User: An aspartate in a loop of my target, an ArsR family transcriptional regulator from Haloferacales, meets both an asparagine and a lysine of my nanobody. What surrounds it?

Target: MRLRRPTDFLILDVLSDGERNTGANIADLIERDRGYVNTQLPTIEDQGFVKKIGPHQNSGLYQITPLGIAAVQKQSLYSESEDEFETAIRELADQIEITRPSVTIHK

Starting nanobody: QVQLVESGGGMVQPGGSLRLSCAASGFTFSKFGMSWVRRAPGKGPEWVSSINGKGAVKLYADSVKGRFTISRDNAKNTLYLQMNSLKPEDTALYYCAKGEGTELMYYTDWGQGTQVTVSS

Folding the sequences together gives this model.
Amino acid sequence: MRLRRPTDFLILDVLSDGERNTGANIADLIERDRGYVNTQLPTIEDQGFVKKIGPHQNSGLYQITPLGIAAVQKQSLYSESEDEFETAIRELADQIEITRPSVTIHK
Amino acid sequence: QVQLVESGGGMVQPGGSLRLSCAASGFTFSKFGMSWVRRAPGKGPEWVSSINGKGAVKLYADSVKGRFTISRDNAKNTLYLQMNSLKPEDTALYYCAKGEGTELMYYTDWGQGTQVTVSS
Repeated sequence: MRLRRPTDFLILDVLSDGERNTGANIADLIERDRGYVNTQLPTIEDQGFVKKIGPHQNSGLYQITPLGIAAVQKQSLYSESEDEFETAIRELADQIEITRPSVTIHK
Repeated sequence: QVQLVESGGGMVQPGGSLRLSCAASGFTFSKFGMSWVRRAPGKGPEWVSSINGKGAVKLYADSVKGRFTISRDNAKNTLYLQMNSLKPEDTALYYCAKGEGTELMYYTDWGQGTQVTVSS
């Protein structure tokens, strides 16, 4: 796993309420450069911590996954042992339920 | 001053249901994650379930997953635990606990608890 501290965890923390958001809004909320956040979001998605919402192009919306929530909850372990971190977050993710509805796509 | 008051406990037969409530005051309820923790006779505290401030993210211990449902009503400052398919092993004093920050299994304040007894 490759998560940049603190910024990738700040991105996940903003999304940890289960609400969808855009890279631009996330960058403003964590007071970081929009270009940087937009570069990190695809790498965070590739690792399974967030997902891009909807089939239509240019939605720009991301939602946290159960694995992403687990990563926020266990972030102190990341600096101690990446192997223990990965095991812990996969186990915790099985206990997490996110109940917010998915994005409805309109033309 | 934080106050947490649990209610809704009682005696029920195996397979029965109960709904616990926790009335919260003294803090901005919607800003904090909340948890249910239980203490069985002769045992230490056991985490049961947690919910984030907005109610979208819920966590369950494996022993209650599929049987218990945590929820909250932020307009009424009330936390709930719906308990279905109750087992004798669920017999415990159930506490409502207030979280801190974004940590869903860290508690700063506790209520006095409500007793749940599951027996034939």

Expert: That is target D17, numbering each chain sequentially rather than by an antibody scheme. Nearby, the binder's CDR2 and adjoining framework pair backbones with target Q95, E97 and T99, while CDR3 meets target Q73. All structures and binding effects here are computed, with no experimental test.

User: Binder G55 grazes target T99, and V57 rests against target I69. Does a trial of G55->A with V57->T make the binder stick better?

Expert: No, predicted binding is worse, and no reliable pose emerges. Threonine may suit the nonpolar I69 less well, but either swap could be responsible.

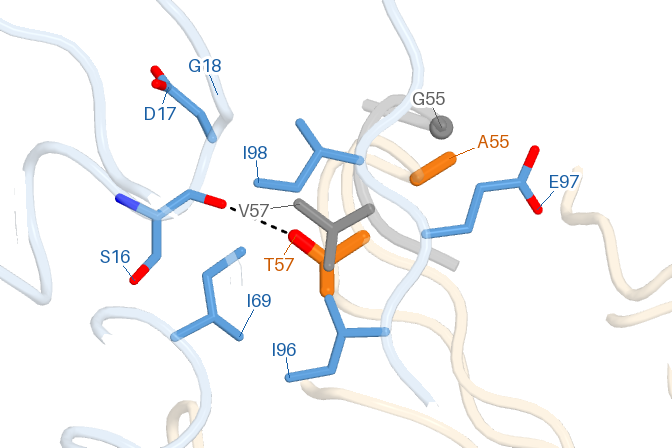
G55->A and V57->T near target D17, I69 and I98, with old side chains gray, new ones orange and target residues blue. In every panel, a dashed line is a polar contact in that particular model; the text counts only contacts that most of the models share.

User: Binder M105 only brushes target L92. What is the expected outcome of M105->S?

Expert: Probably diminished binding. The variant's placement is uncertain, though a small polar serine seems a poor partner for leucine.

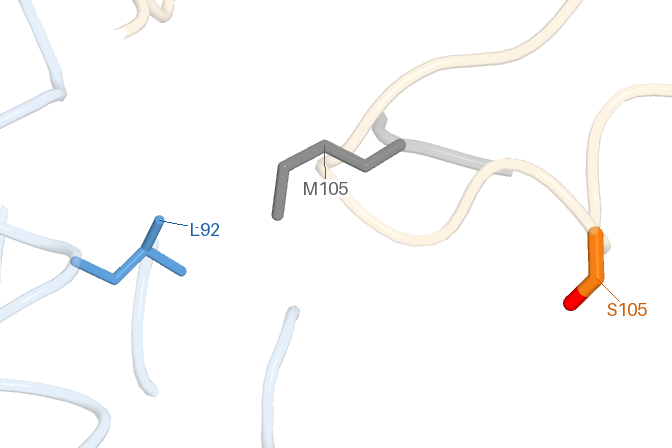
M105->S by target L92, overlaid on the earlier pose.

User: Binder N52 hydrogen-bonds to the backbone of target D17. With N52->P, does the binder hold on any differently?

Expert: Yes, it is predicted to lose hold. No dependable pose shows why, but proline cannot donate that bond and may distort CDR2.

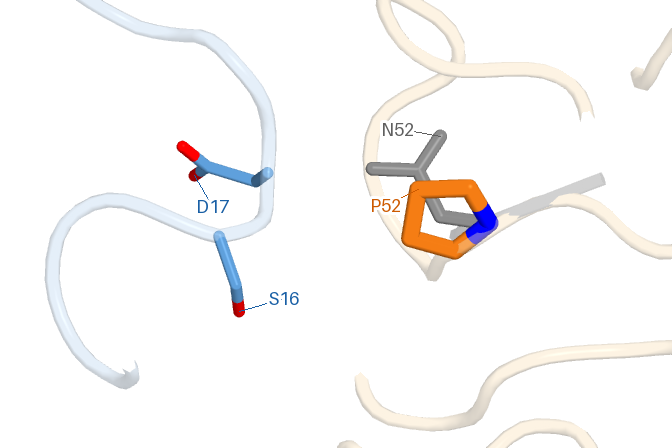
N52->P beside target S16 and D17.

User: Binder K58 pairs backbones with target E97, and T102's backbone bonds to target Q73. Do K58->L and T102->K together help?

Expert: Yes, predicted binding improves. Both backbone bonds persist, L58 leans on E97, and K102 meets target D13 with a salt bridge and a hydrogen bond to its backbone. Packing and charge pairing may both contribute, and this trial cannot separate them. The variant replaces the start as the best design so far.

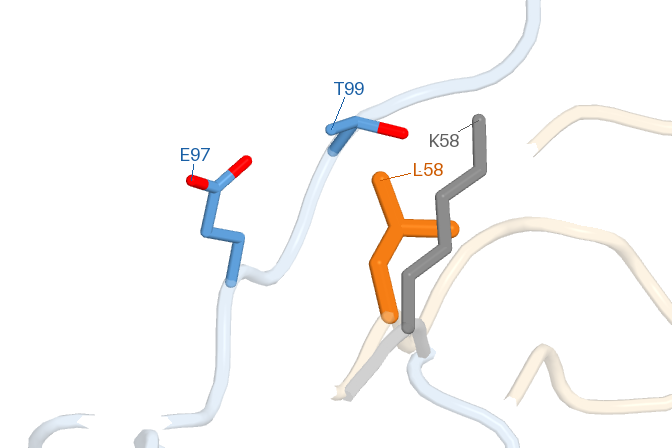
K58->L beside target E97 and T99.

User: Binder Y107 has no steady target contact. What should I expect from Y107->K?

Expert: Much weaker predicted binding, with no trustworthy pose. Direct contacts do not explain the loss.

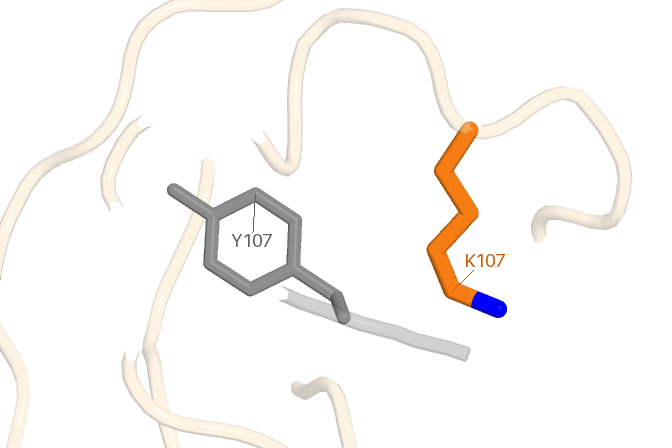
Y107->K overlaid on the earlier pose, with no target residue nearby.

User: Binder L104 lies against target Q73 and bonds to it through its own backbone. Does L104->N change the hold?

Expert: Yes, the predicted hold is far weaker. The binder cannot be placed reliably; perhaps asparagine is too polar to replace leucine's packing.

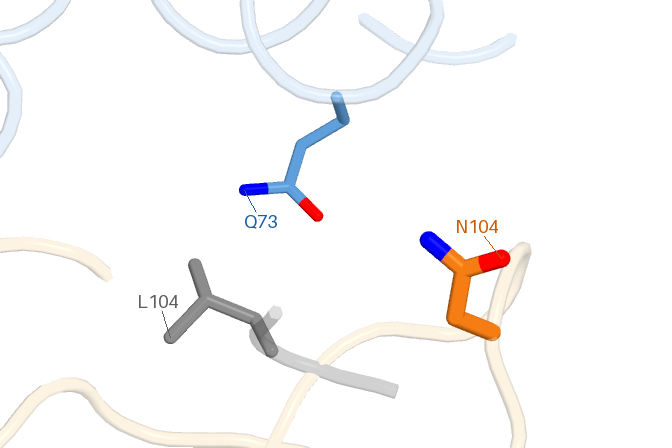
L104->N by target Q73, overlaid on the earlier pose.

User: Binder K54 touches target D17 and E19, forming a salt bridge with D17. Does K54->R make it stick better?

Expert: No, predicted binding stays roughly where it was. Arginine touches both residues, bonds to D17's backbone and moves the salt bridge to E19. Either positive side chain seems to suit this acidic loop, and K54 stays.

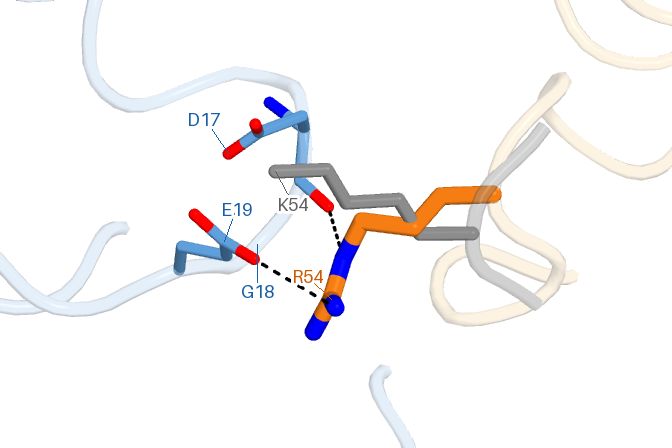
K54->R beside target D17, G18 and E19.

User: Back at binder L104, against target Q73, what is expected of L104->S?

Expert: Probably greatly diminished binding, without a clear pose. Serine, like asparagine, could still offer the backbone bond, which suggests that leucine's nonpolar bulk matters.

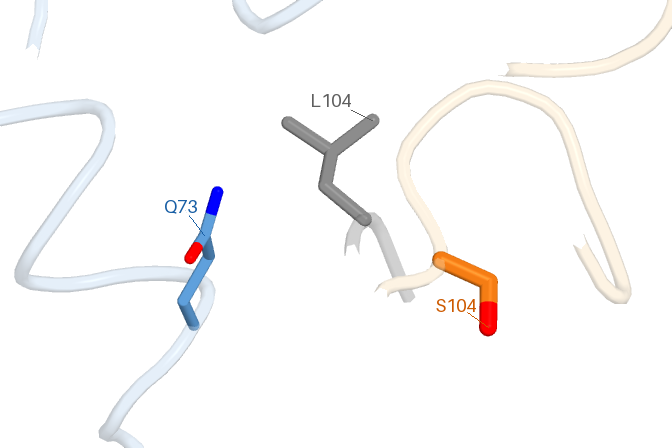
L104->S beside target Q73.

User: In the best design so far, M105 makes no lasting target contact. Does M105->L alter the grip?

Expert: Yes, it is predicted to hold on better. L105 settles against target L92, plausibly because its branched, less flexible side chain fits that nonpolar spot. This swap is carried forward.

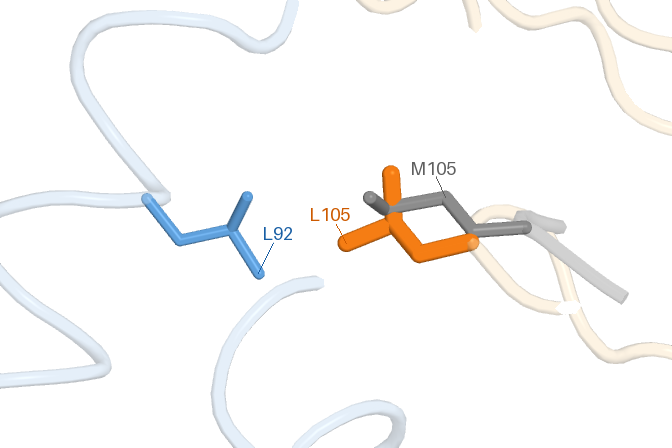
M105->L beside target L92.

User: With binder L105 now against target L92, does L105->H improve binding?

Expert: No, predicted binding is far worse. Histidine keeps no steady target contact, and its polar ring probably matches L92 poorly.

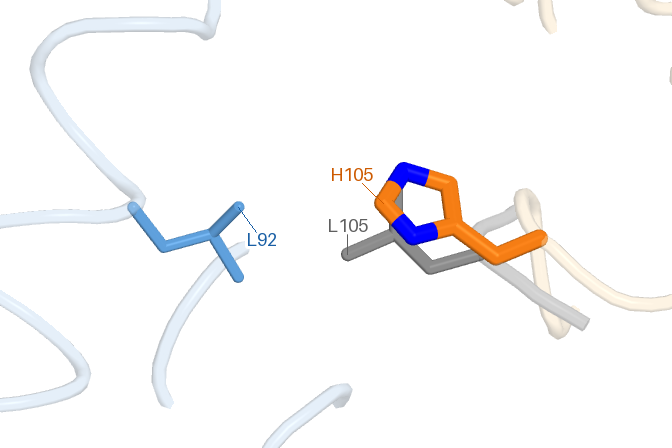
L105->H beside target L92.

User: Binder Y107 still lacks a stable target partner. What is the outlook for Y107->R?

Expert: Binding is expected to fall sharply, and the pose is unresolved. Contacts again offer no explanation. The tyrosine may support CDR3's shape, or positive charge may be unwelcome there.

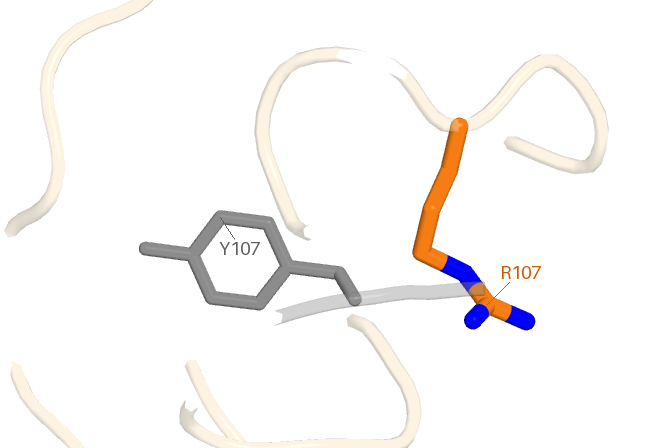
Y107->R overlaid on the earlier pose, with no target residue nearby.

User: Binder L58 pairs backbones with target E97 and now touches target T99. Does L58->Y hold any differently?

Expert: Yes, it loses much of its predicted hold. The backbone bond survives, but the T99 contact goes, perhaps because the ring is too large to lie along this strand.

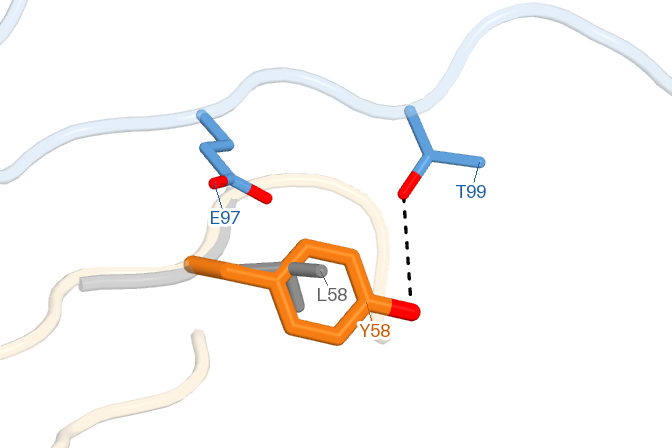
L58->Y beside target E97 and T99.

User: Binder N52 bonds to target D17's backbone, while K102 engages target D13 and Q73. Does N52->V with K102->D stick better?

Expert: No, modelled binding is far worse. V52 only skims target S16 and D17, and D102 keeps its backbone bond to Q73 but loses D13. Repulsion between aspartates and the missing D17 bond are both plausible causes.

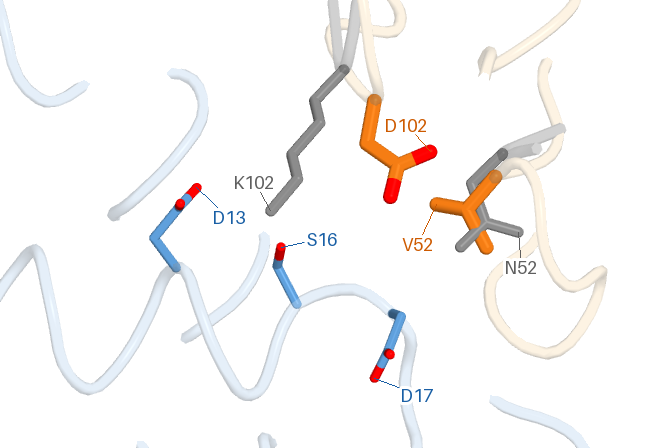
N52->V and K102->D near target D13, S16 and D17.

User: What is the expected result of L105->K, at the binder leucine that meets target L92?

Expert: Probably much weaker binding. K105 finds no steady partner. Elsewhere, binder K102 trades its bonds with target D13 for one to target Q95, binder W47 loses contact with Q95, and binder L58 gains contact with target E97. A charge at this nonpolar spot may unsettle the wider interface.

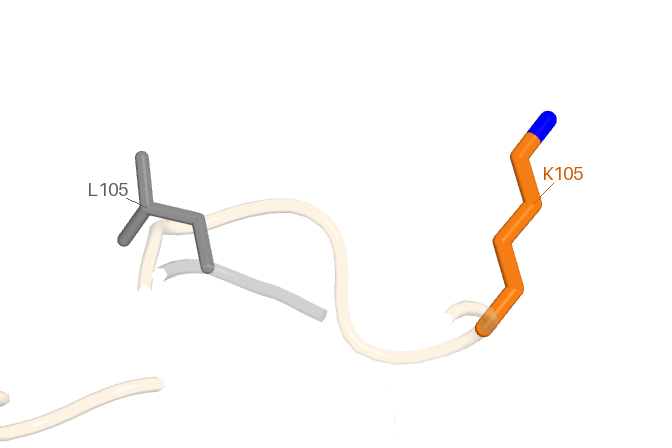
L105->K with the old binder overlaid on the new pose and no target residue nearby.

User: Binder V57 sits against target I69, and K102 bonds to target D13 and Q73. Do V57->S and K102->L change the hold?

Expert: Yes, the predicted hold drops steeply, leaving no credible pose. Serine offers little nonpolar surface and leucine cannot form a salt bridge, so either swap might account for it.

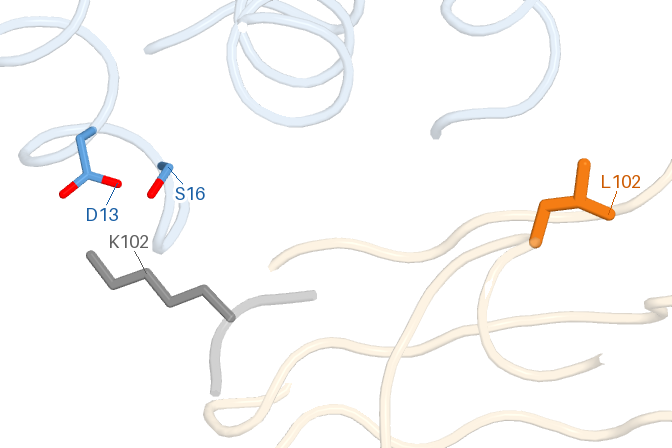
K102->L near target D13 and S16, overlaid on the earlier pose.

User: Does L58->G improve binding, given that this binder leucine touches target T99 and pairs backbones with target E97?

Expert: No, computed binding is far worse. Only the backbone bond remains. Glycine has no side chain to lay against T99 and may also loosen the strand.

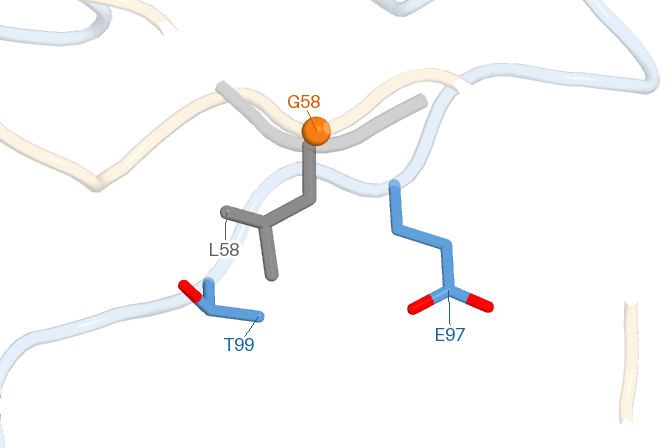
L58->G beside target E97 and T99.

User: Binder A56 hydrogen-bonds to target T99 through its backbone. What is expected from A56->I?

Expert: Probably improved binding. I56 keeps the backbone pairing with T99, though not alanine's additional bond to it, and reaches target G18 and E19. The larger side chain likely fills space beside that loop. This swap is kept.

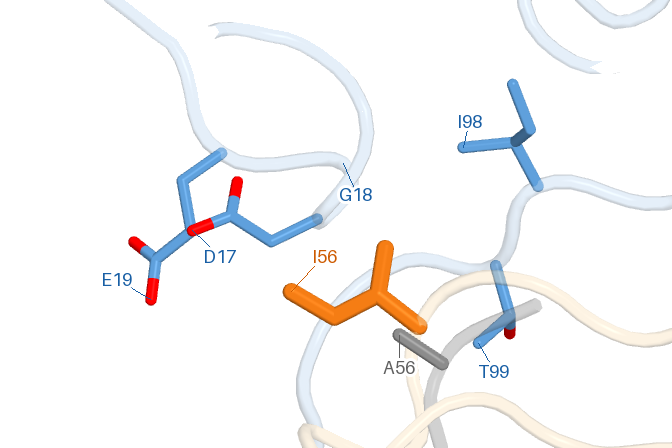
A56->I near target G18, E19 and T99.

User: Which design is best overall, and what does this target want?

Expert: The best carries A56->I, K58->L, T102->K and M105->L. It is predicted to bind far better than the start, with a confidently modelled interface.

Its sequence: QVQLVESGGGMVQPGGSLRLSCAASGFTFSKFGMSWVRRAPGKGPEWVSSINGKGIVLLYADSVKGRFTISRDNAKNTLYLQMNSLKPEDTALYYCAKGEGKELLYYTDWGQGTQVTVSS

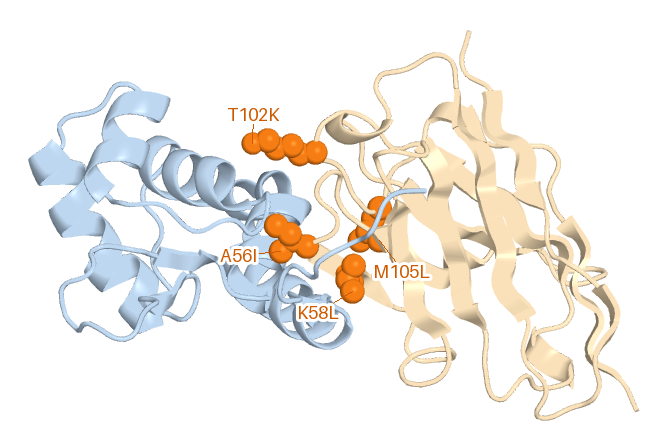
The final complex, with the target pale blue, the binder pale orange and changed side chains as orange spheres.

The predictions favor backbone pairing of binder positions 56, 58 and 60 with target T99, E97 and Q95, supported by branched nonpolar side chains. Binder I56 covers target G18 and E19, while binder V57, L58 and L59 meet target I69, T99 and I96, respectively. In CDR3, they favor leucines at 104 and 105, against target Q73 and L92.

They also favor positive charge facing the target's acids: lysine or arginine at binder 54 for D17 and E19, and probably lysine at 102 for D13, although 102, like 57, is never changed alone. Binder N52 is worth keeping for its hydrogen bond, and Y107 despite its lack of steady contact. They argue against polar or charged replacements for the CDR3 leucines, glycine or tyrosine at 58, proline at 52 and positive charge at 107.